The site on the Mth938-like domain-containing protein from Marinicauda posed a problem of mixed chemistry. Aliphatic side chains on a helix and nearby strands lay among arginines and carboxylates, so a binder had to cover nonpolar surface while accommodating charges of both signs. The binder here was a nanobody (VHH). All structures and binding effects described were computed, and none was measured.

Target sequence: MARRERAPDAPLPIDAFGDGGFRIAGRRHEGSILLFAGEVHPWPRGDAAGPKDVAAADLSLFLDAADRPDVLVLGVGPAMRHPATELRKALREAGIGLEVADTPAACRLYNLIAGESRRVGAALMAV

Starting nanobody: DVQLQASGGGSVQAGGSLRLSCVASQNLSDDVVMGWYRQVPGSQRERVALIVEDVIMYAGSVEGRFTISRDNAKNSIYLQMNNLKPEDSAVYYCRADDGRDYWGQGTQVTVSS

Co-folded model of the target and the binder:
């Protein structure tokens, strides 16, 4: 019996980051991205916005999902910077645990959590 | 090739404190994710606390009571556990992840009423 590689909505591993983009499950993606439900989505505002400018509307992929992630990892660029308090509150009220890190640490944290088969998403500013 | 040794478990009364230690057999860079997990028999291991660089994450059930820390000079992480509850009784495991998983042997924590 052939073994399935993964479920269609299983978290995608982040293979690499840098040079303004990411390699996700073997494919290159330019610019900032959102990861959820086995998909990679472009996040153009992540390329232009600072961490304090990230709004709930930027994260509608997660907030409006029928089956929301338990944890969202936010990668805020090359150095740690904090998002607005309002964003943290919005995610908490939706039952989503927000973890904030610089993008390199966020990628490593996301991969660890995703390997546990927990519902996890990521919003990652490119570095 | 990396070995993790967890220690510091024991028995305490509810409300007590314990400090767990995990020593790595070699120097691990700050970008390695390290942390503590716990397991009650018959259940899956649950994440308790993680640390990578300056980022710390806690499970909601332990936030405010437990503190993870790292001492790179000693290749160690610690878990300070305060205000312990019977629900915290478990085998505690340390973990490191540099792209490969490394697990310690575990140390028993027992909290009695």
């Amino acid at each position: 019996m052939a073994r399935r590689e993964r479920a269609p909505d299983a978290p995608l591993p982040i293979d690499a980051f840098g040079d303004g983009g990411f390699r996700i499950a073997g494919r290159r993606h330019e610019g900032s991205i959102l990861l959820f439900a086995g998909e990679v989505h472009p996040w153009p505002r992540g390329d232009a916005a600072g961490p304090k400018d990230v709004a709930a509307a930027d994260l509608s992929l997660f907030l409006d999902a029928a089956d929301r992630p338990d944890v969202l990892v936010l990668g805020v660029g090359p150095a740690m910077r904090h998002p607005a308090t309002e964003l943290r509150k919005a995610l908490r009220e939706a039952g989503i645990g927000l973890e904030v890190a610089d993008t390199p640490a966020a990628c490593r944290l996301y991969n660890l959590i995703a390997g546990e088969s927990r519902r996890v998403g990521a919003a990652l500013m490119a570095v | 090739d990396v070995q993790l040794q967890a220690s510091g478990g024991g028995s305490v009364q509810a409300g007590g404190s314990l400090r767990l230690s995990c020593v790595a057999s070699q120097n691990l860079s700050d970008d390695v994710v390290m942390g503590w997990y716990r397991q009650v028999p018959g259940s899956q291991r649950e994440r308790v606390a993680l640390i990578v660089e300056d980022v710390i994450m806690y499970a909601g059930s332990v936030e405010g009571r437990f503190t993870i820390s790292r001492d790179n000079a000693k290749n160690s992480i610690y878990l300070q556990m305060n205000n312990l509850k019977p629900e915290d009784s478990a085998v505690y495991y340390c973990r490191a992840d540099d792209g490969r998983d490394y697990w310690g042997q575990g140390t028993q924590v027992t909290v009695s009423s």

Numbering ran sequentially along each chain, without an antibody scheme. In the starting model, the binder's V33, L50, V52, R95 and D97 lay along the target helix bearing A105, R108, L109 and L112. Binder V55 met target A101, and M57 reached V71, E99 and I113. The binder's D31 and E53 paired with target R108, while its Y37, R47 and R95 engaged target E116. Each mutant was made from, and compared with, the best design so far, called the baseline.

V52M, in the binder's CDR2, was predicted to be damaging. Valine had rested against target A105, and with methionine the nanobody could not be placed reliably. The long, flexible side chain may have fitted poorly against the helix, though no dependable contacts showed why.

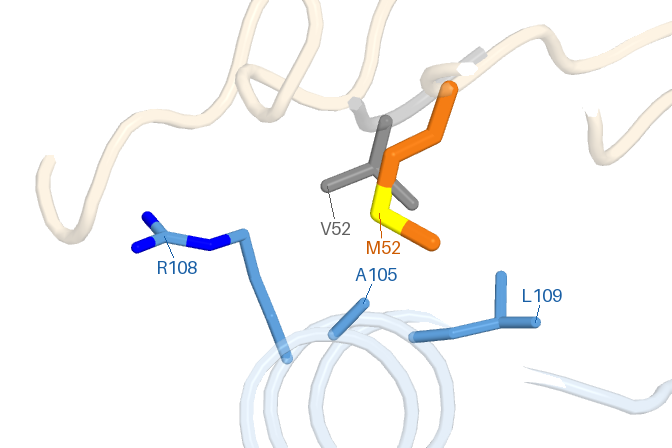
V52M beside target A105, R108 and L109, with the old side chain in gray, the new one in orange and target residues in blue. Here and below, any dashes link polar atoms that lie close in one sampled model; the text follows the consensus of the predictions, so the two can differ.

V52D with M57K also reduced predicted binding. The mutant had no trustworthy bound model. Both mutations put charge where nonpolar side chains had met the target, at A105 and around V71 and I113, so the cost of stripping water from those charges was a plausible cause.

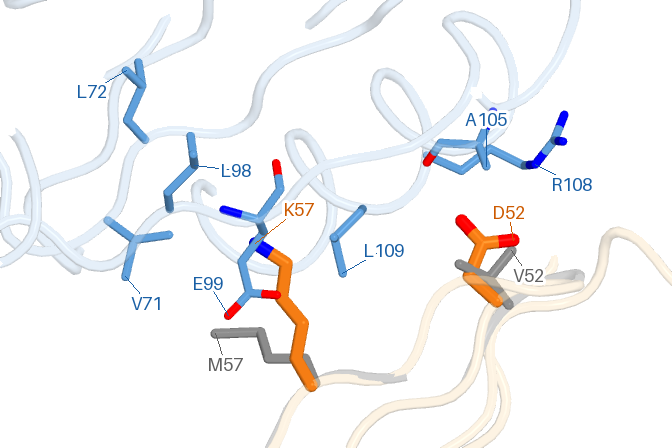
V52D and M57K laid onto the earlier design's pose, near target V71, E99, A105 and L109.

D31E, in CDR1, was superior by the score and became the baseline. Like aspartate, glutamate lay against target R108, formed a salt bridge with it and kept a backbone hydrogen bond. Elsewhere, binder R47 was no longer close to the like-charged target R118. The extra methylene may have eased the pairing with R108, but the unchanged local contacts did not explain the gain.

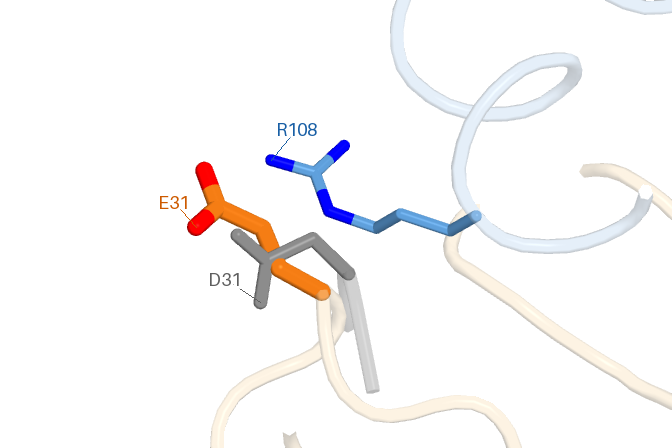
D31E next to target R108.

E53K with D54E improved predicted binding, and both were carried forward. Binder E53 had formed a salt bridge with target R108 but sat near the acidic D102, and lysine paired with D102 instead. Turning repulsion into attraction probably helped, although it was not tested alone. The pair gained despite apparent costs: E54 approached D102, where D54 had made no steady contact, and binder E31 stopped resting against R108.

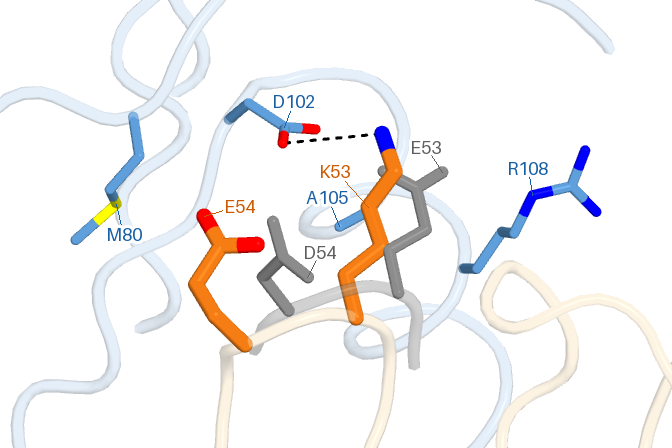
E53K and D54E with target M80, D102, A105 and R108.

R95E, in CDR3, was predicted to be severely damaging. Arginine had leaned on target L112 and formed a salt bridge with E116, whereas the mutant gave no reliable complex. Placing a carboxylate beside E116 presumably introduced repulsion, a harsher change than simply removing the bridge.

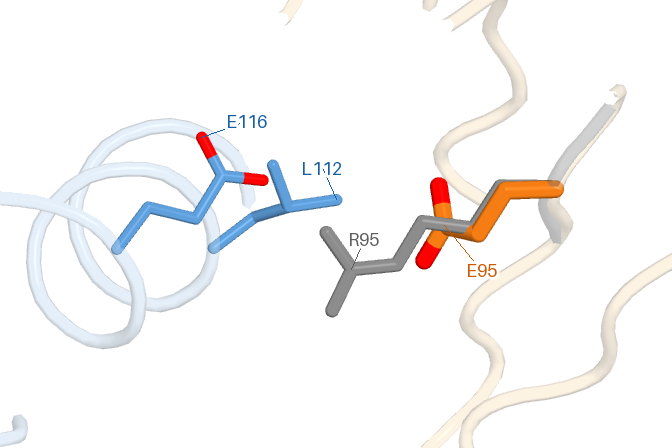
R95E laid onto the earlier design's pose, beside target L112 and E116.

L50I with E54Q was far inferior by the score. Binder L50 had covered target L109 and L112, and E54 had been near D102, but the mutant's placement was uncertain. Removing a like charge seemed harmless in principle, so suspicion fell on isoleucine, which branches closer to the backbone than leucine. The two effects were not separated.

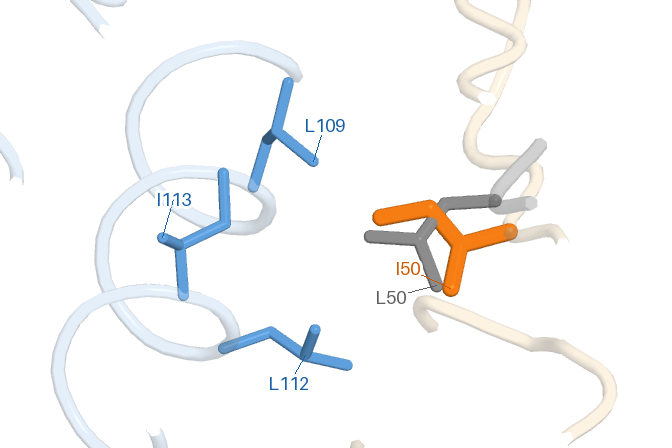
L50I facing target L109, L112 and I113.

With V33I and E54G, predicted binding was reduced. Isoleucine kept valine's contacts with target R108 and L112, while glycine removed the acid near D102 and made no steady contact. Nothing in these contacts accounted for the loss, although glycine could have made CDR2 more flexible and costlier to order.

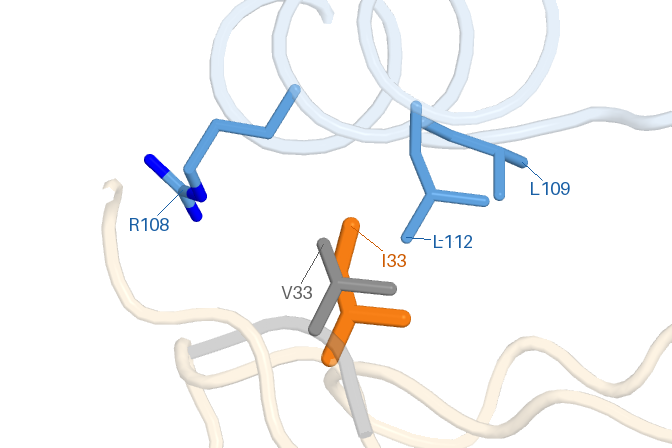
V33I against target R108, L109 and L112.

E31K with E54D sharply reduced predicted binding. In the baseline, E31 only grazed target R108 and E54 lay near D102. The mutant had no dependable pose. Lysine may have been repelled by R108, while aspartate kept a negative charge on a shorter arm, and either could have contributed.

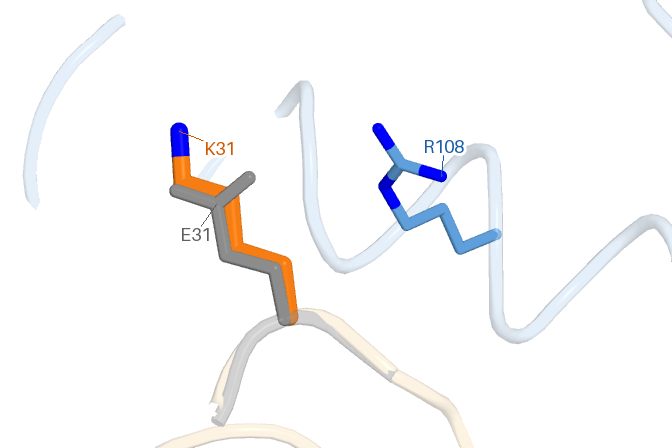
E31K laid onto the earlier design's pose, near target R108.

M57K on its own was predicted to be highly damaging. Methionine had spanned target V71, E99 and I113, and the lysine mutant could not be positioned with confidence. Although lysine might in principle have paired with E99, the result suggested that this spot needed nonpolar coverage more than a complementary charge.

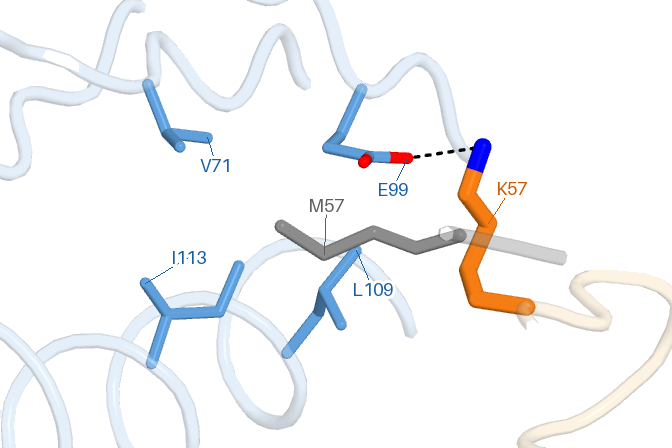
M57K among target V71, E99, L109 and I113.

V33L with R95T scored far below the baseline. V33 had touched target R108 and L112, and R95 had engaged L112 and E116, but no convincing complex emerged for the mutant. Leucine changed the shape presented to the helix, and threonine lacked arginine's reach and charge. Which mattered more remained unresolved.

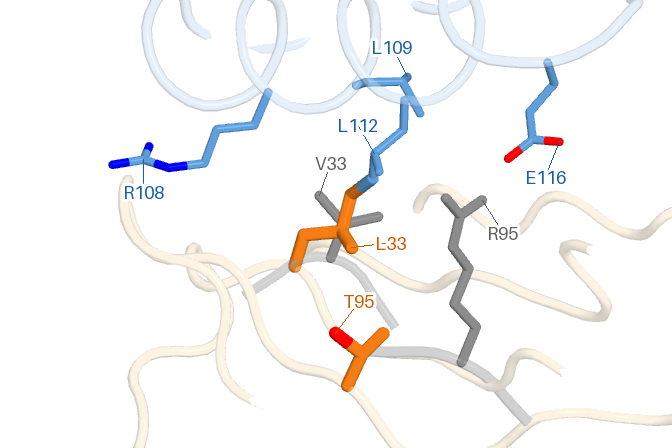
V33L and R95T with target R108, L109, L112 and E116.

For L50V with M57Y, predicted binding was greatly reduced, and the bound arrangement became uncertain. Valine may have been too short to replace leucine against target L109 and L112. The rigid tyrosine ring may also have suited the space between V71, E99 and I113 less well than flexible methionine.

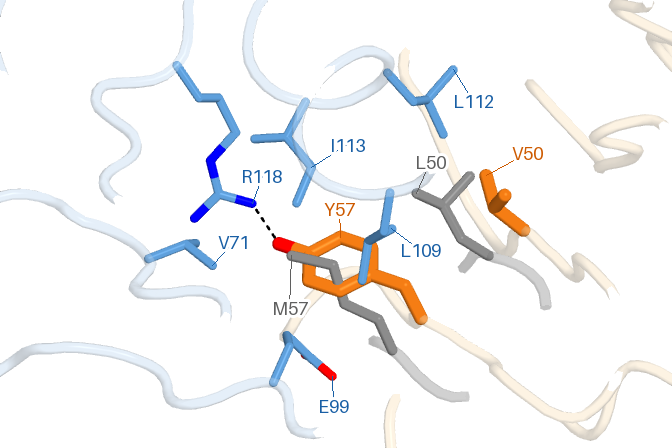
L50V and M57Y near target V71, E99, L109, L112 and I113.

L50Y alone was far inferior by the score. Leucine's fit against target L109 and L112 gave way to an unreliable model. A bulky ring with a polar hydroxyl was probably hard to accommodate against this aliphatic stretch of helix.

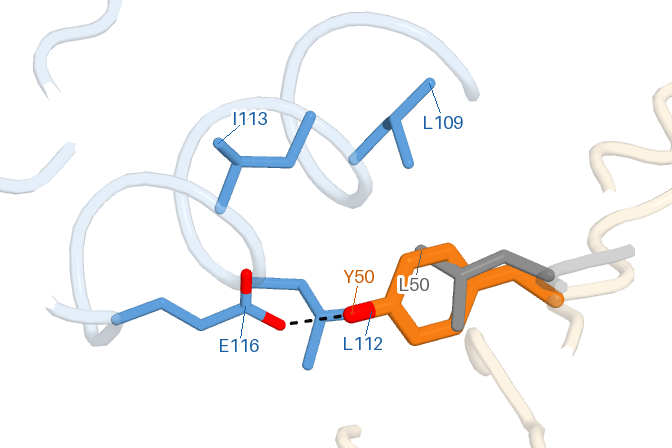
L50Y beside target L109, L112, I113 and E116.

L50M was likewise predicted to be severely damaging, and it left no credible bound structure. Methionine is hydrophobic and close to leucine in size, so those properties were apparently insufficient. Target L109 and L112 seemed to favor leucine's particular branched shape.

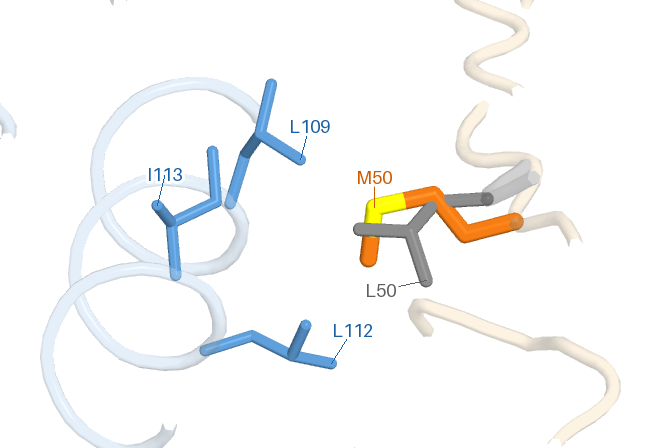
L50M against target L109, L112 and I113.

L50A with M57F brought a large reduction in predicted binding. Alanine removed most of the side chain that had met target L109 and L112, and phenylalanine added a ring where methionine had met V71, E99 and I113. No reliable pose resulted, so extra bulk at one position did not appear to compensate for less at the other.

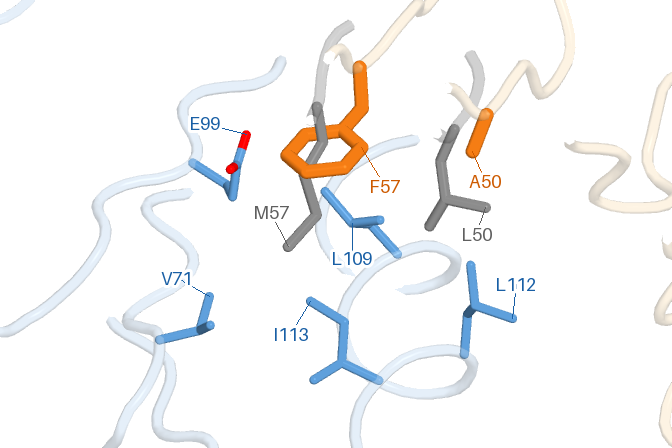
L50A and M57F with target V71, E99, L109, L112 and I113.

V52L with D97W was predicted to be advantageous, and the pair entered the baseline. Where valine had touched only target A105, leucine also reached R108 and L109. In CDR3, tryptophan kept aspartate's contact with L112 and added R108 and N111. Broader coverage of the helix plausibly outweighed the losses elsewhere: binder V33 left R108, M57 left V71, and K53 lost its salt bridge with D102. Neither mutation could be credited alone.

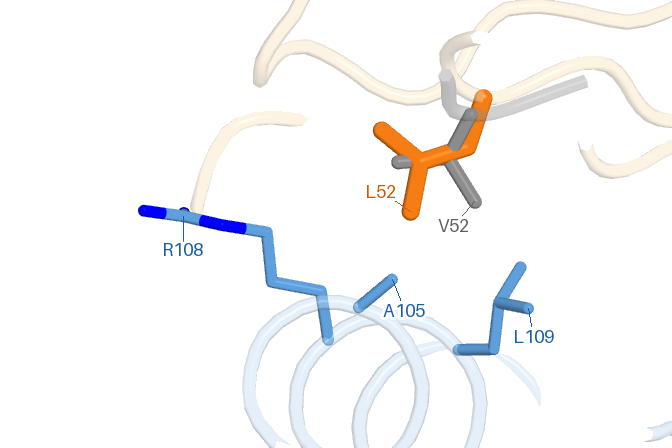
V52L beside target A105, R108 and L109.

V33I with I56L improved predicted binding, and both were retained. V33 had by then lain against target L109 and L112, whereas isoleucine met R108 and L112. Residue 56 only brushed E99 before and after. Meanwhile, binder M57 regained V71 and V55 lost a contact with L109. V33I had been inferior when combined with E54G, so the partner mutation or the changed surroundings probably made the difference.

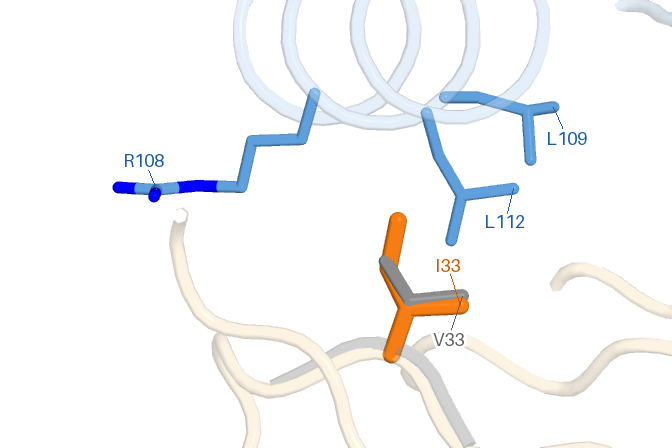
V33I with target R108, L109 and L112.

E31D with W97D, which restored the starting residues at both positions, was inferior by the score. E31's salt bridge and side-chain contact with target R108 were replaced by a backbone hydrogen bond. D97 still touched L112 but lacked tryptophan's contact with N111. Both losses were consistent with the larger side chains covering the helix better.

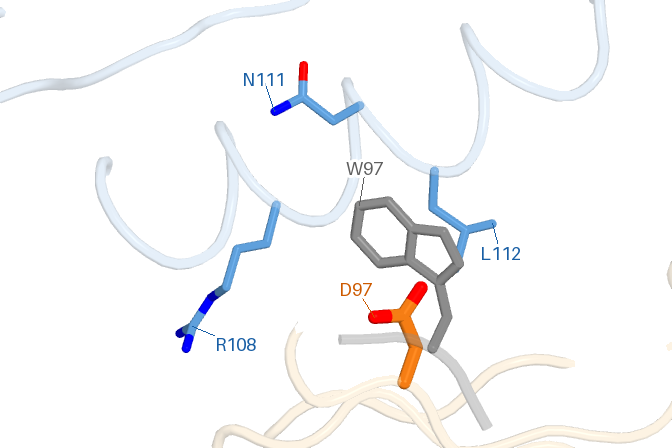
W97D near target R108, N111 and L112.

L56K with R95L was predicted to be tolerated, scoring about level with the baseline, which was kept. Lysine, like leucine before it, only skimmed target E99. L95 gave up the salt bridge with E116 and scarcely reached L112. Elsewhere, binder L50 gained contact with L112, L52 and M57 gained L109, and M57 lost V71. This repacking may have offset the losses, and the R95 salt bridge appeared dispensable in this setting.

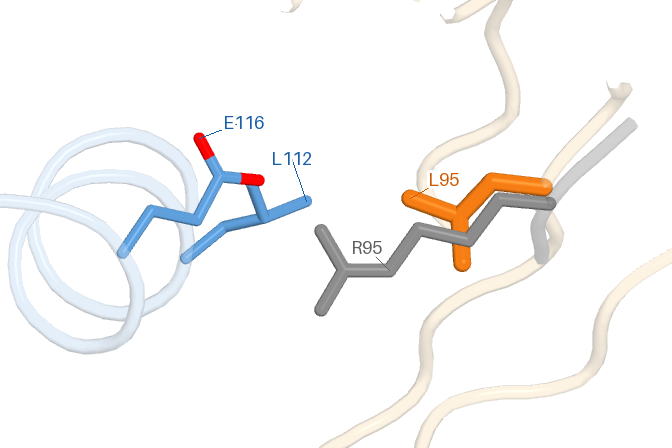
R95L beside target L112 and E116.

E31D with R95L left predicted binding essentially unchanged, and the baseline again stood. D31 stayed against target R108 without the salt bridge, L95 had only a glancing contact with L112, and binder K53 came near the like-charged R108. These contacts did not explain why the score held. The result did hint that losing tryptophan had been the costlier part of E31D with W97D.

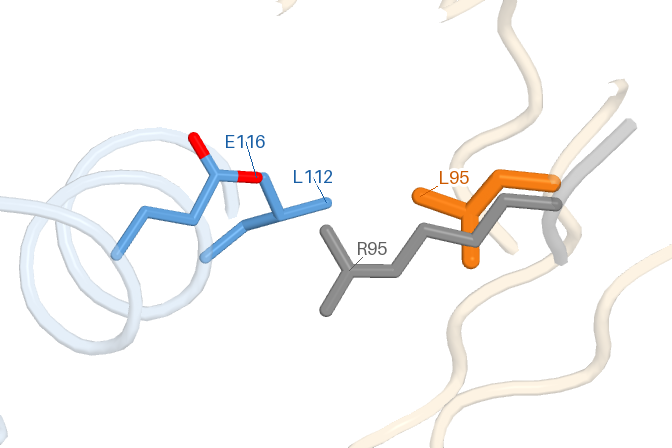
R95L with target L112 and E116.

The best design overall was the baseline established by V33I with I56L. It carried D31E, V33I, V52L, E53K, D54E, I56L and D97W, was far superior to the start by the score, and had a confidently predicted interface.

Final nanobody: DVQLQASGGGSVQAGGSLRLSCVASQNLSDEVIMGWYRQVPGSQRERVALILKEVLMYAGSVEGRFTISRDNAKNSIYLQMNNLKPEDSAVYYCRAWDGRDYWGQGTQVTVSS

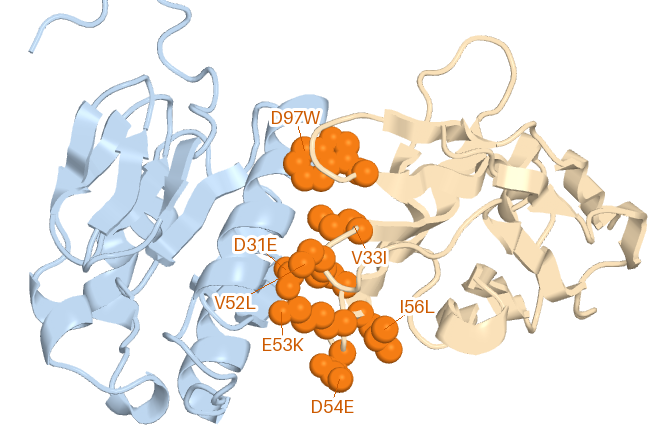
The whole final complex, with the target in pale blue, the binder in pale orange and side chains that differ from the start as orange spheres.

Taken together, the predictions favored well-shaped nonpolar side chains over the target helix from A105 to I113. On the binder, that meant isoleucine at 33 against R108 and L112, leucine at 52 against A105 and tryptophan at 97 against N111 and L112, although each arrived with a partner mutation. Leucine at 50 was best left alone, as was methionine at 57 across V71, E99 and I113, since every mutant that altered either scored lower. V55 covered target A101 but was never varied.

Around that nonpolar center, the predictions favored an acid at binder position 31, preferably glutamate, facing target R108. Lysine at 53 with glutamate at 54 was also preferred, though neither held a steady contact in the final model. Target E116 was met by a hydrogen bond from Y37 and a salt bridge from R47, both untested framework positions, and by R95, where leucine was tolerated in paired mutants. The predictions argued against an acid at 95, lysine at 57, methionine at 52, and tyrosine or methionine at 50. On the weaker evidence of paired mutations, they also disfavored lysine at 31, aspartate at 52, glycine at 54, smaller or β-branched residues at 50, aromatic rings at 57, and leucine at 33 together with threonine at 95.